# Designing a minibinder against a DUF488 domain protein

## The starting design and how it sits

The target is a bacterial DUF488 domain-containing protein, and the binder is an 88-residue minibinder.

Target sequence: MTLRVVTIGVYGFDEESFLRTLREADVELLLDVRQRRGVRGPEYAWANSRRLQAALAEAGIAYEHHPELSPTTELRRLQYAEDDRQGVGKRNRRVLAGEYARRYTAEILGSADLAPIRSALPRGAALFCVERDPEACHRSLIAERLHVQVEHLRP

Starting binder sequence: MSEKNLKLVEKLYEKIKEMAKKAGVSENDLEVVFEDFVELVELLGSKNVEKALEELEEILKKYFKKIKGSDFDHQPLLDELEERMKGQ

Predicted structure:
């Protein structure tokens, strides 16, 4: 049996399609790697921490918040500066800044213990953050570090 | 967070609601600010929640003066608050 990790974001989903996509991928555990768990916009209120946890519990999906895997405020500001140079916002970001990816990998993943996450993979675990594209999100860097098969769920 | 501190949070939220509405900030987006504020305060282990709320109010009023409705983004607001709280 080949281990896999799933990834999923917020943008492009609504609550129904998000939960259906998780169910169809056999996800039983959502690993929330967001630093801050609020998402602005009424259309994404379902992804705010308390509402998301209630919806997951109703669907029988376990939830864990892993802020130790979230980017620091300093790293997020590096990405914001690159977004500004590119003339894009977070919702339209297609790739991470190279310096962000390098520093996140060295500083956050370099000190991280991923063994608990690897141990959860056989039950069906998904790395969760906000960005539409996994290439624009630290979830893809975590997934690469796990050295397993990666399934990116897209809206 | 204690009952006393939660009541202080609710008091500021109610105080600020009309100003947020006039600035075009949705109730959801204001709720996100306060939910993330509580998490930030707990993460930093802040002992003086009343002071943190005074900082939040000052920052909120500043941002409401500068926004054009749908331009509101809670992330830079909370980044500024975090910076102020760490510098105390």
């Amino acid at each position: 049996m080949t281990l896999r990790v799933v990834t999923i974001g917020v943008y492009g989903f609504d609550e129904e399609s998000f939960l259906r996509t998780l169910r169809e991928a056999d996800v039983e555990l959502l690993l929330d790697v967001r630093q801050r768990r609020g998402v602005r916009g009424p259309e994404y209120a379902w992804a705010n921490s308390r509402r998301l946890q209630a919806a997951l519990a109703e669907a029988g999906i376990a939830y864990e918040h892993h802020p130790e895997l979230s980017p620091t405020t300093e790293l997020r500001r590096l990405q914001y500066a690159e977004d500004d140079r590119q003339g894009v916002g977070k919702r339209n970001r297609r790739v991470l800044a190279g310096e962000y990816a390098r520093r996140y990998t060295a500083e956050i993943l370099g000190s991280a213990d991923l063994a608990p996450i690897r141990s959860a993979l056989p039950r069906g675990a998904a790395l969760f953050c906000v960005e539409r594209d996994p290439e624009a999100c630290h979830r893809s860097l975590i997934a690469e570090r796990l050295h397993v098969q990666v399934e990116h769920l897209r809206p | 967070m204690s009952e006393k501190n939660l009541k202080l949070v609710e008091k500021l939220y109610e105080k600020i609601k009309e100003m947020a509405k006039k600035a075009g900030v949705s109730e959801n987006d204001l709720e996100v600010v306060f939910e993330d504020f509580v998490e930030l305060v707990e993460l930093l282990g802040s002992k003086n929640v009343e002071k943190a709320l005074e900082e939040l109010e000052e920052i909120l009023k500043k941002y409401f003066k500068k926004i054009k409705g749908s331009d509101f983004d809670h992330q830079p607001l909370l980044d500024e608050l975090e910076e102020r709280m760490k510098g105390q």

All structures and binding outcomes here are computed by a model, not measured.

The binder presents helices 2 and 4 to an arginine-rich surface. On helix 2, binder Glu35 and Glu39 form salt bridges with target Arg50 and Arg37, while binder Asn28, Asp29 and Asp36 hydrogen bond along the target loop running from Gly38 to Asn48. On helix 4, binder Asp79 pairs with target Arg36 and Arg76, binder Glu82 with target Arg36, and binder Glu83 with target Arg77.

Each trial mutates the current lead, the best design so far. Mutations are always in the binder, and because they come in pairs, an outcome belongs to the pair.

## Trial 1: Leu43Arg and Gln75Glu

With Leu43Arg and Gln75Glu, the design is predicted to be a stronger binder. On helix 4, Gln75 hydrogen bonds to target Arg36 and Arg76. Glu75 instead forms salt bridges with target Arg76 and Lys90 and a hydrogen bond to Tyr80, a plausible fit for so positive a patch. On helix 2, Leu43 has no stable contact, whereas Arg43 rests against target Gln35, though near the like charge of Arg36. Both mutations are carried forward.

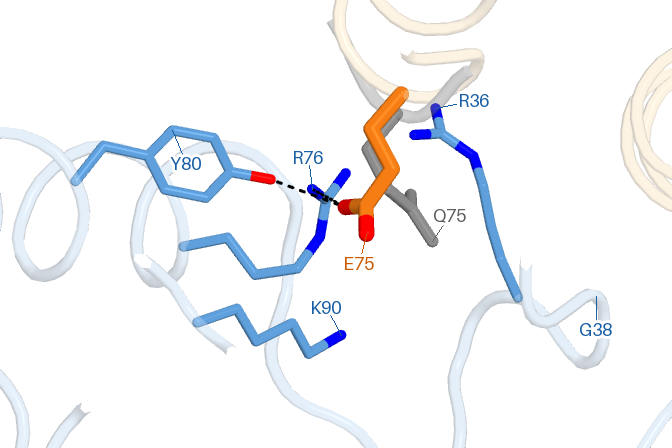
Gln75Glu with target Arg36, Arg76, Tyr80 and Lys90, showing the old side chain in gray, the new in orange and target residues in blue. These views use one predicted model apiece and draw its polar contacts as dashes; the description keeps to bonds found in a majority of the models.

## Trial 2: Glu39Asp and Phe72Glu

If Glu39Asp and Phe72Glu are made, binding is expected to stay about the same. The shorter Asp39 keeps the salt bridge to target Arg37 and adds a hydrogen bond to its backbone. In the binder loop, Phe72 only grazes target Arg40, while Glu72 bonds to it through the backbone. Elsewhere, binder Asp29 gains a salt bridge and Glu35 loses one, so the changes may cancel. The current lead stays.

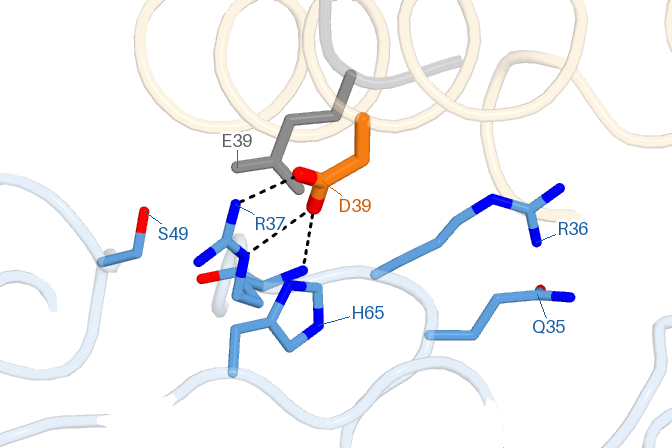
Glu39Asp with target Gln35, Arg36 and Arg37.

## Trial 3: Glu39Lys and His74Asn

The Glu39Lys and His74Asn variant is predicted to associate far less readily than the current lead. The model cannot place it reliably, so only the old contacts can guide us. Lys39 reverses the charge that pairs with target Arg37, and Asn74 removes a helix 4 ring that lies against target Arg40. Repulsion is a reasonable suspect, but either change could matter. Both are dropped.

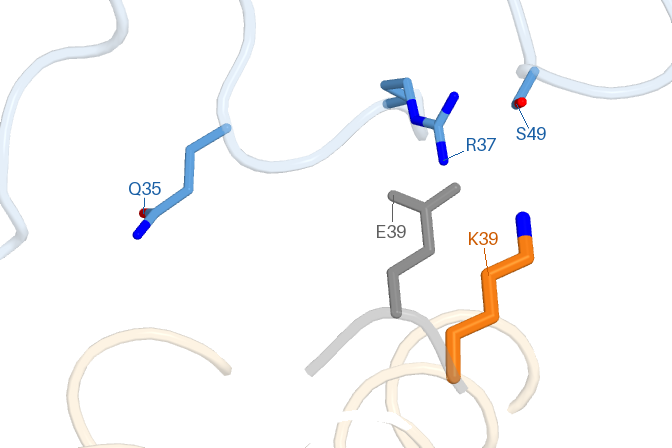
Glu39Lys with target Gln35, Arg37 and Ser49.

## Trial 4: Glu82Phe and Glu83Arg

Glu82Phe and Glu83Arg sharply decrease the predicted affinity, and again no trustworthy complex emerges. In the current lead, Glu82 pairs with target Arg36 and hydrogen bonds to Thr73, while Glu83 pairs with target Arg77. A nonpolar ring and a positive side chain cannot make those salt bridges, which probably leaves this part of helix 4 poorly anchored. Neither is kept.

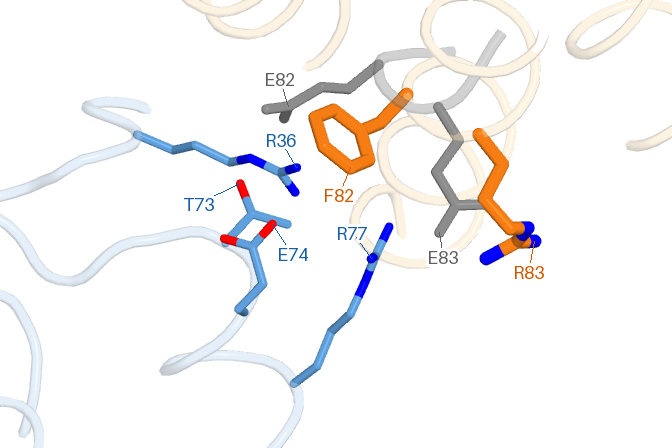
Glu82Phe and Glu83Arg with target Arg36, Thr73 and Arg77.

## Trial 5: Asn28Glu and Glu39Asp

Asn28Glu with Glu39Asp gives a stronger binder in the model. Asn28 lies against target Pro42 and hydrogen bonds to Asn48; Glu28 only brushes target Ala45, Asn48 and Arg51. Asp39 retains the bridge to target Arg37. These direct contacts hardly explain the gain, which may come from helix 2 settling differently: binder Val32 now meets target Asn48, and binder Asp36 switches its hydrogen bond from the target backbone at Gly38 to Arg37. This becomes the current lead.

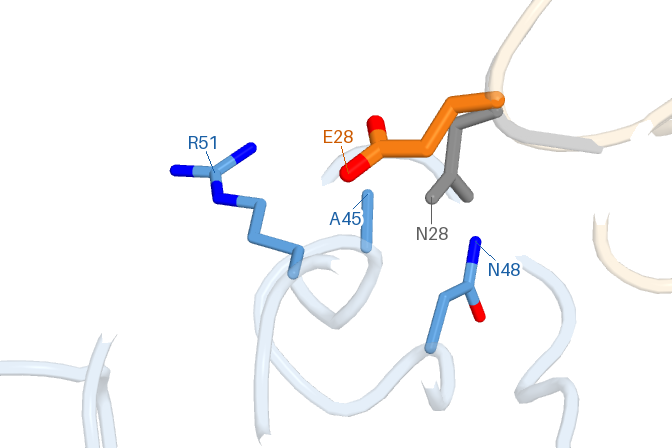
Asn28Glu with target Ala45, Asn48 and Arg51, the old binder laid onto the new pose.

## Trial 6: Glu28Tyr and Asp79Glu

Making Glu28Tyr and Asp79Glu would probably compromise binding. Tyr28 makes fuller contact than Glu28, lying against target Pro42, Ala45 and Arg51. The longer Glu79, however, trades the salt bridges of Asp79 with target Arg36 and Arg76 for one with Arg77. Keeping a charge does not guarantee keeping its partners, and that exchange may outweigh the new packing. The pair is discarded.

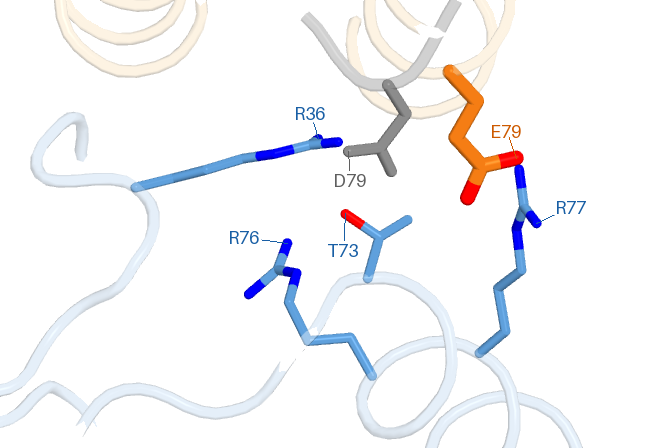
Asp79Glu with target Arg36, Thr73, Arg76 and Arg77.

## Trial 7: Glu35Lys and Arg43Gln

The target is predicted to associate far less readily with the Glu35Lys and Arg43Gln variant. In the current lead, Glu35 pairs with target Arg37 and hydrogen bonds to Ser49. Lys35 loses both and merely skims target Arg50. Gln43 removes the like charge near target Arg36 and bonds to the backbone of Gln35. That looks harmless, so the charge reversal is the likelier cause. Neither is retained.

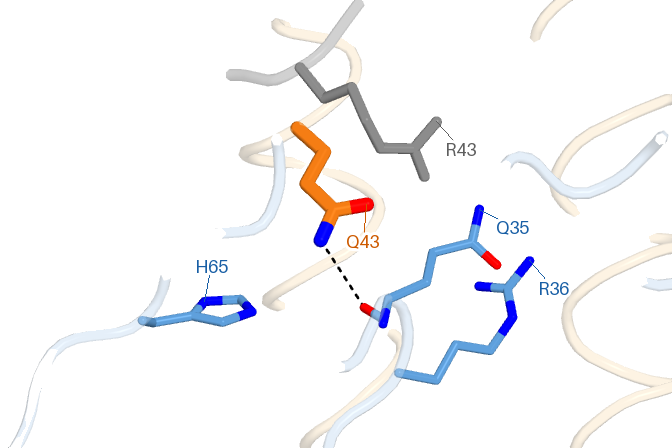
Arg43Gln with target Gln35, Arg36 and His65.

## Trial 8: Asp39Asn and Glu83Gln

Asp39Asn and Glu83Gln greatly lower the computed affinity. Each turns an acid into an amide of nearly the same shape. The salt bridges from Asp39 to target Arg37 and from Glu83 to target Arg77 both fade to glancing contacts. This suggests that charge itself matters at one or both positions. The current lead keeps its acids.

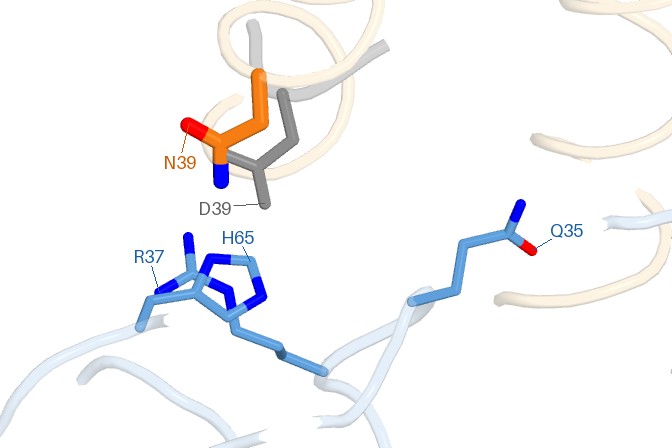
Asp39Asn with target Gln35, Arg37 and His65.

## Trial 9: Glu28Arg and Glu31Asp

With Glu28Arg and Glu31Asp, the design is a weaker binder in the model. Arg28 lies against target Pro42 and Ala45, but puts a positive charge where Glu28 approaches target Arg51. The shorter Asp31 loses the faint contact of Glu31 with target Arg50. Binder Val32 and Asp36 also give up the contacts gained in trial 5, hinting that helix 2 sits less well. Both mutations are dropped.

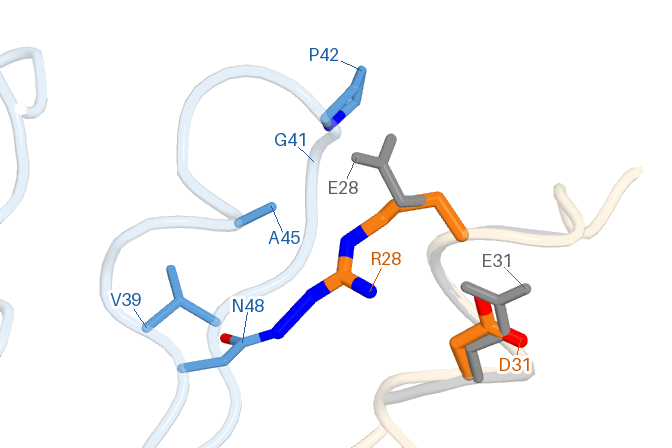
Glu28Arg and Glu31Asp with target Pro42, Ala45 and Asn48, the old binder laid onto the new pose.

## Trial 10: Asp36Tyr and Glu75Trp

If Asp36Tyr and Glu75Trp are introduced, binding is expected to suffer. Like Asp36, Tyr36 leans on target Arg36, and it also reaches Gln35, but the hydrogen bond to the Arg37 backbone disappears. Trp75 spreads over target Arg36, Gly38 and Arg40, giving up the links from Glu75 to Arg76 and Tyr80. Aromatic surface apparently does not repay the lost polar contacts. The current lead is unchanged.

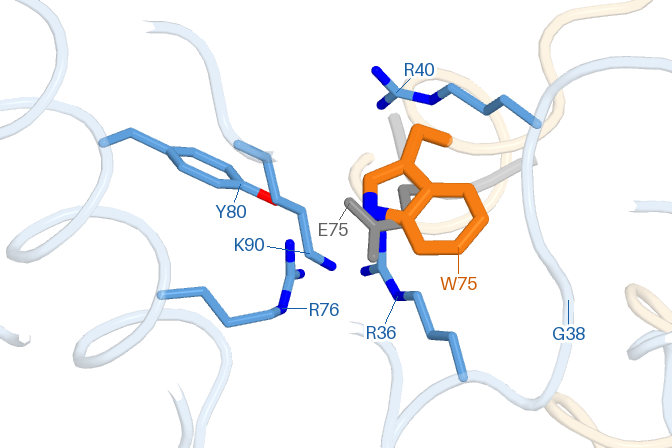
Glu75Trp with target Arg36, Gly38, Arg40, Arg76 and Tyr80.

## Trial 11: Asp36Asn and Glu42Lys

The Asp36Asn and Glu42Lys variant is predicted to associate more readily. Asn36 does what Asp36 does, resting on target Arg36 and bonding to the Arg37 backbone, a job that needs no charge. Position 42, also on helix 2, has no stable target contact as either residue. The gain may be indirect, since binder Glu28 now hydrogen bonds to target Asn48 and binder Glu31 pairs with target Arg50. Both mutations join the current lead.

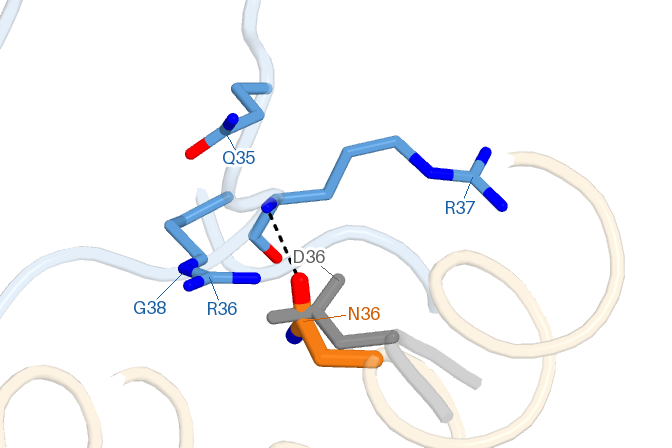
Asp36Asn with target Arg36, Arg37 and Gly38.

## Trial 12: Glu28Phe and Asn36Thr

Glu28Phe and Asn36Thr decrease the predicted affinity. By now, Glu28 both bonds to target Asn48 and pairs with Arg51, whereas Phe28 offers only packing, on target Pro42, Ala45 and Arg51. Thr36 still touches target Arg36 but lacks the hydrogen bond from Asn36 to the Arg37 backbone. Both positions lose polar links, which plausibly explains the decline. Neither mutation is kept.

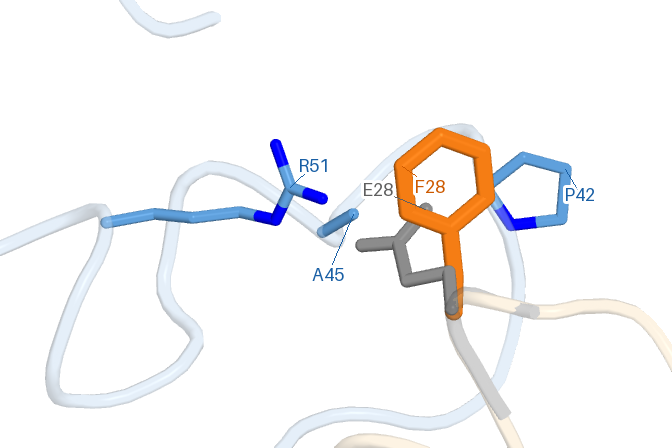
Glu28Phe with target Pro42, Ala45 and Arg51, the old binder laid onto the new pose.

## Trial 13: Asp71Tyr and Asp79Trp

Asp71Tyr with Asp79Trp is predicted to make a weaker binder. In the binder loop, Asp71 scarcely reaches target Arg40, while Tyr71 lies against target Gly41 and Pro42 and bonds to the Gly41 backbone. Trp79 covers a broad patch, but forfeits the salt bridges from Asp79 to target Arg36, Arg76 and Arg77. Removing the acid from that cluster is the likelier cost. The pair is set aside.

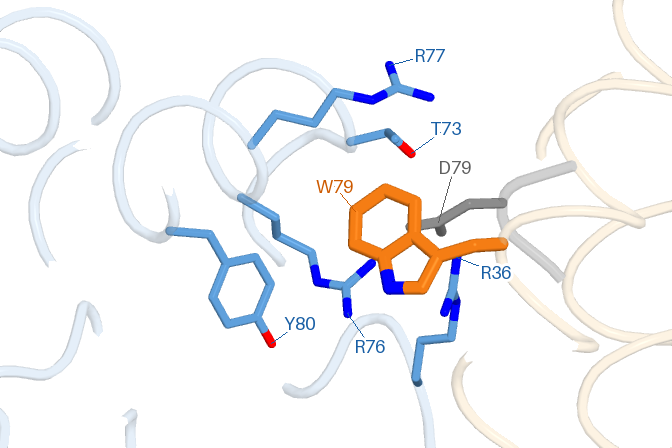
Asp79Trp with target Arg36, Thr73, Arg76, Arg77 and Tyr80.

## Trial 14: Asp39Glu and Phe72Asn

Making Asp39Glu and Phe72Asn would probably weaken binding. Locally little changes: Glu39 keeps the bridge to target Arg37, and Asn72, like Phe72, only grazes target Arg40, also brushing Lys90. But the binder shifts on the target, and its Glu28 loses hold of target Asn48 and Arg51. The cost may lie in that movement, though which mutation drives it is unclear. The current lead stays.

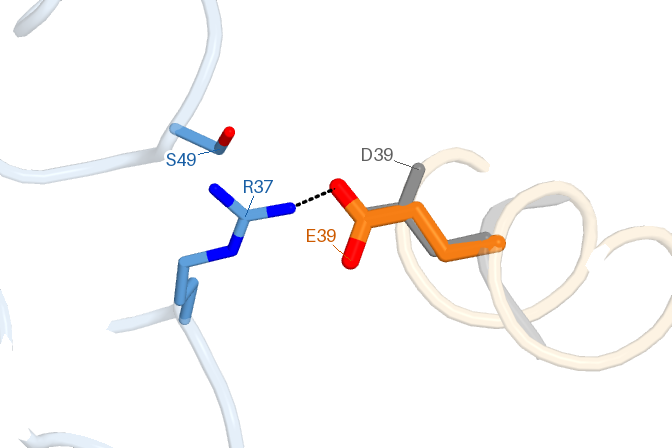
Asp39Glu with target Arg37 and Ser49, the old binder laid onto the new pose.

## Trial 15: Asp29Glu and Lys42Glu

The Asp29Glu and Lys42Glu variant associates less readily in the model. Neither helix 2 position holds a target contact before or after, so direct contacts do not explain this. Elsewhere, binder Glu28 loses its bond to target Asn48, and binder Glu75 loses target Tyr80 while gaining Arg36. Extra negative charge is evidently no guarantee of improvement, even facing an arginine-rich site. Both are dropped.

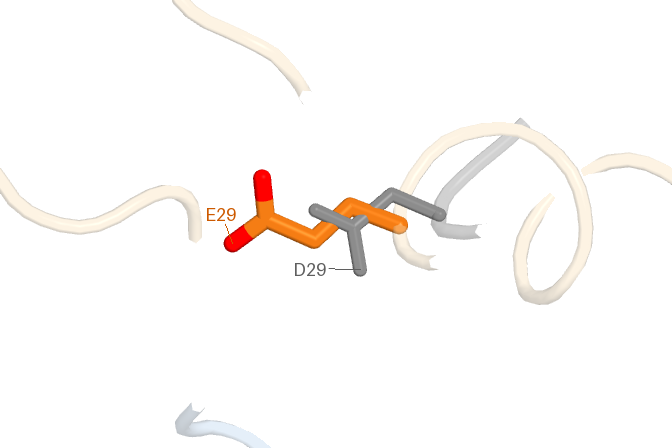
Asp29Glu, with no target residue close enough to be drawn.

## Trial 16: Glu35Ile and Glu82Ser

Glu35Ile and Glu82Ser cause a large fall in predicted affinity. Ile35 rests on target Asn48 but cannot replace the hydrogen bond from Glu35 to target Ser49. The small Ser82 loses the links from Glu82 to target Arg36 and Thr73, and binder Glu28 also lets go of its partners. Loosening both helices at once may explain the size of the fall. Neither is retained.

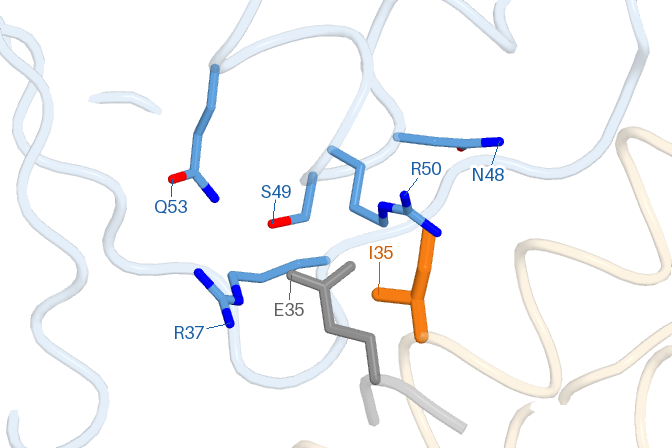
Glu35Ile with target Arg37, Asn48, Ser49 and Arg50.

## Trial 17: Asp79Glu and Glu82Tyr

With Asp79Glu and Glu82Tyr, the design is predicted to be a far weaker binder. Glu79 keeps target Arg36 and Arg77 but, as in trial 6, misses Arg76. Tyr82 lies against target Thr73 and hydrogen bonds to Glu74, without the salt bridge that Glu82 makes to Arg36. The loss is larger than in trial 6, which points tentatively to position 82. The pair is discarded.

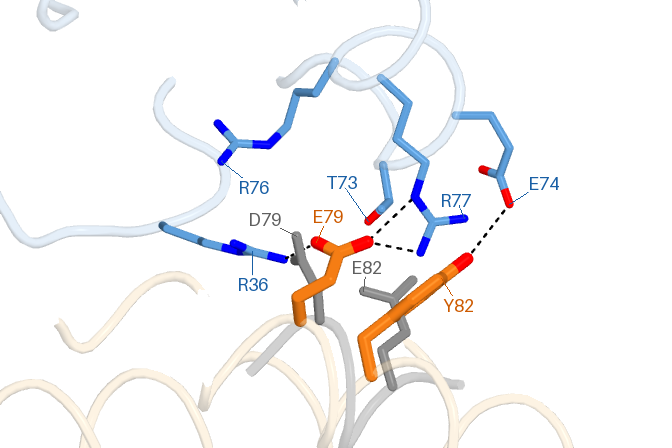
Asp79Glu and Glu82Tyr with target Arg36, Thr73, Glu74, Arg76 and Arg77.

## The best design overall

The design from trial 11 is the best, carrying Asn28Glu, Asp36Asn, Glu39Asp, Glu42Lys, Leu43Arg and Gln75Glu. It is predicted to bind far better than the starting design, and the model is confident in its interface.

Final binder sequence: MSEKNLKLVEKLYEKIKEMAKKAGVSEEDLEVVFENFVDLVKRLGSKNVEKALEELEEILKKYFKKIKGSDFDHEPLLDELEERMKGQ

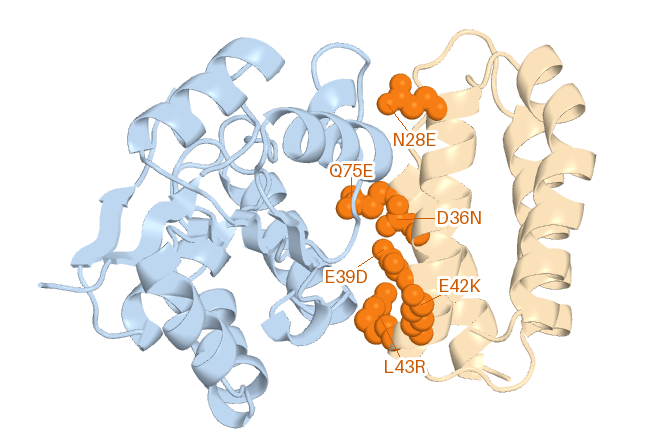
The final complex, with the target in pale blue, the binder in pale orange and side chains that differ from the start as orange spheres.

## What this target wants from a binder

The predictions favor acids placed to meet particular arginines. On binder helix 4, that means Glu75 for target Arg76 and Tyr80, the short Asp79 among target Arg36, Arg76 and Arg77, and Glu82 for target Arg36 and Thr73. Glu83 is worth keeping too, although it was only changed alongside other acids and has no firm contact in the final model.

On binder helix 2, they favor Glu28 for target Asn48 and Arg51, Glu31 for Arg50, Glu35 for Ser49, and an acid at 39, Asp in the best design, for Arg37. Position 36 suits a small side chain that can bond to the target backbone, such as Asn. Binder Val32, Arg43, His74 and Leu78 supply packing, and Asp73 pairs with target Arg40. Lys42 belongs to the best design, but its role is unexplained.

The predictions disfavor reversing or neutralizing the acids that face arginines, lengthening Asp79, and trading polar links for aromatic bulk at 28, 36, 75, 79 or 82. Every variant that replaces Glu35 or Glu82 fares far worse. Because each trial changes two residues, the advice for any single position remains an inference.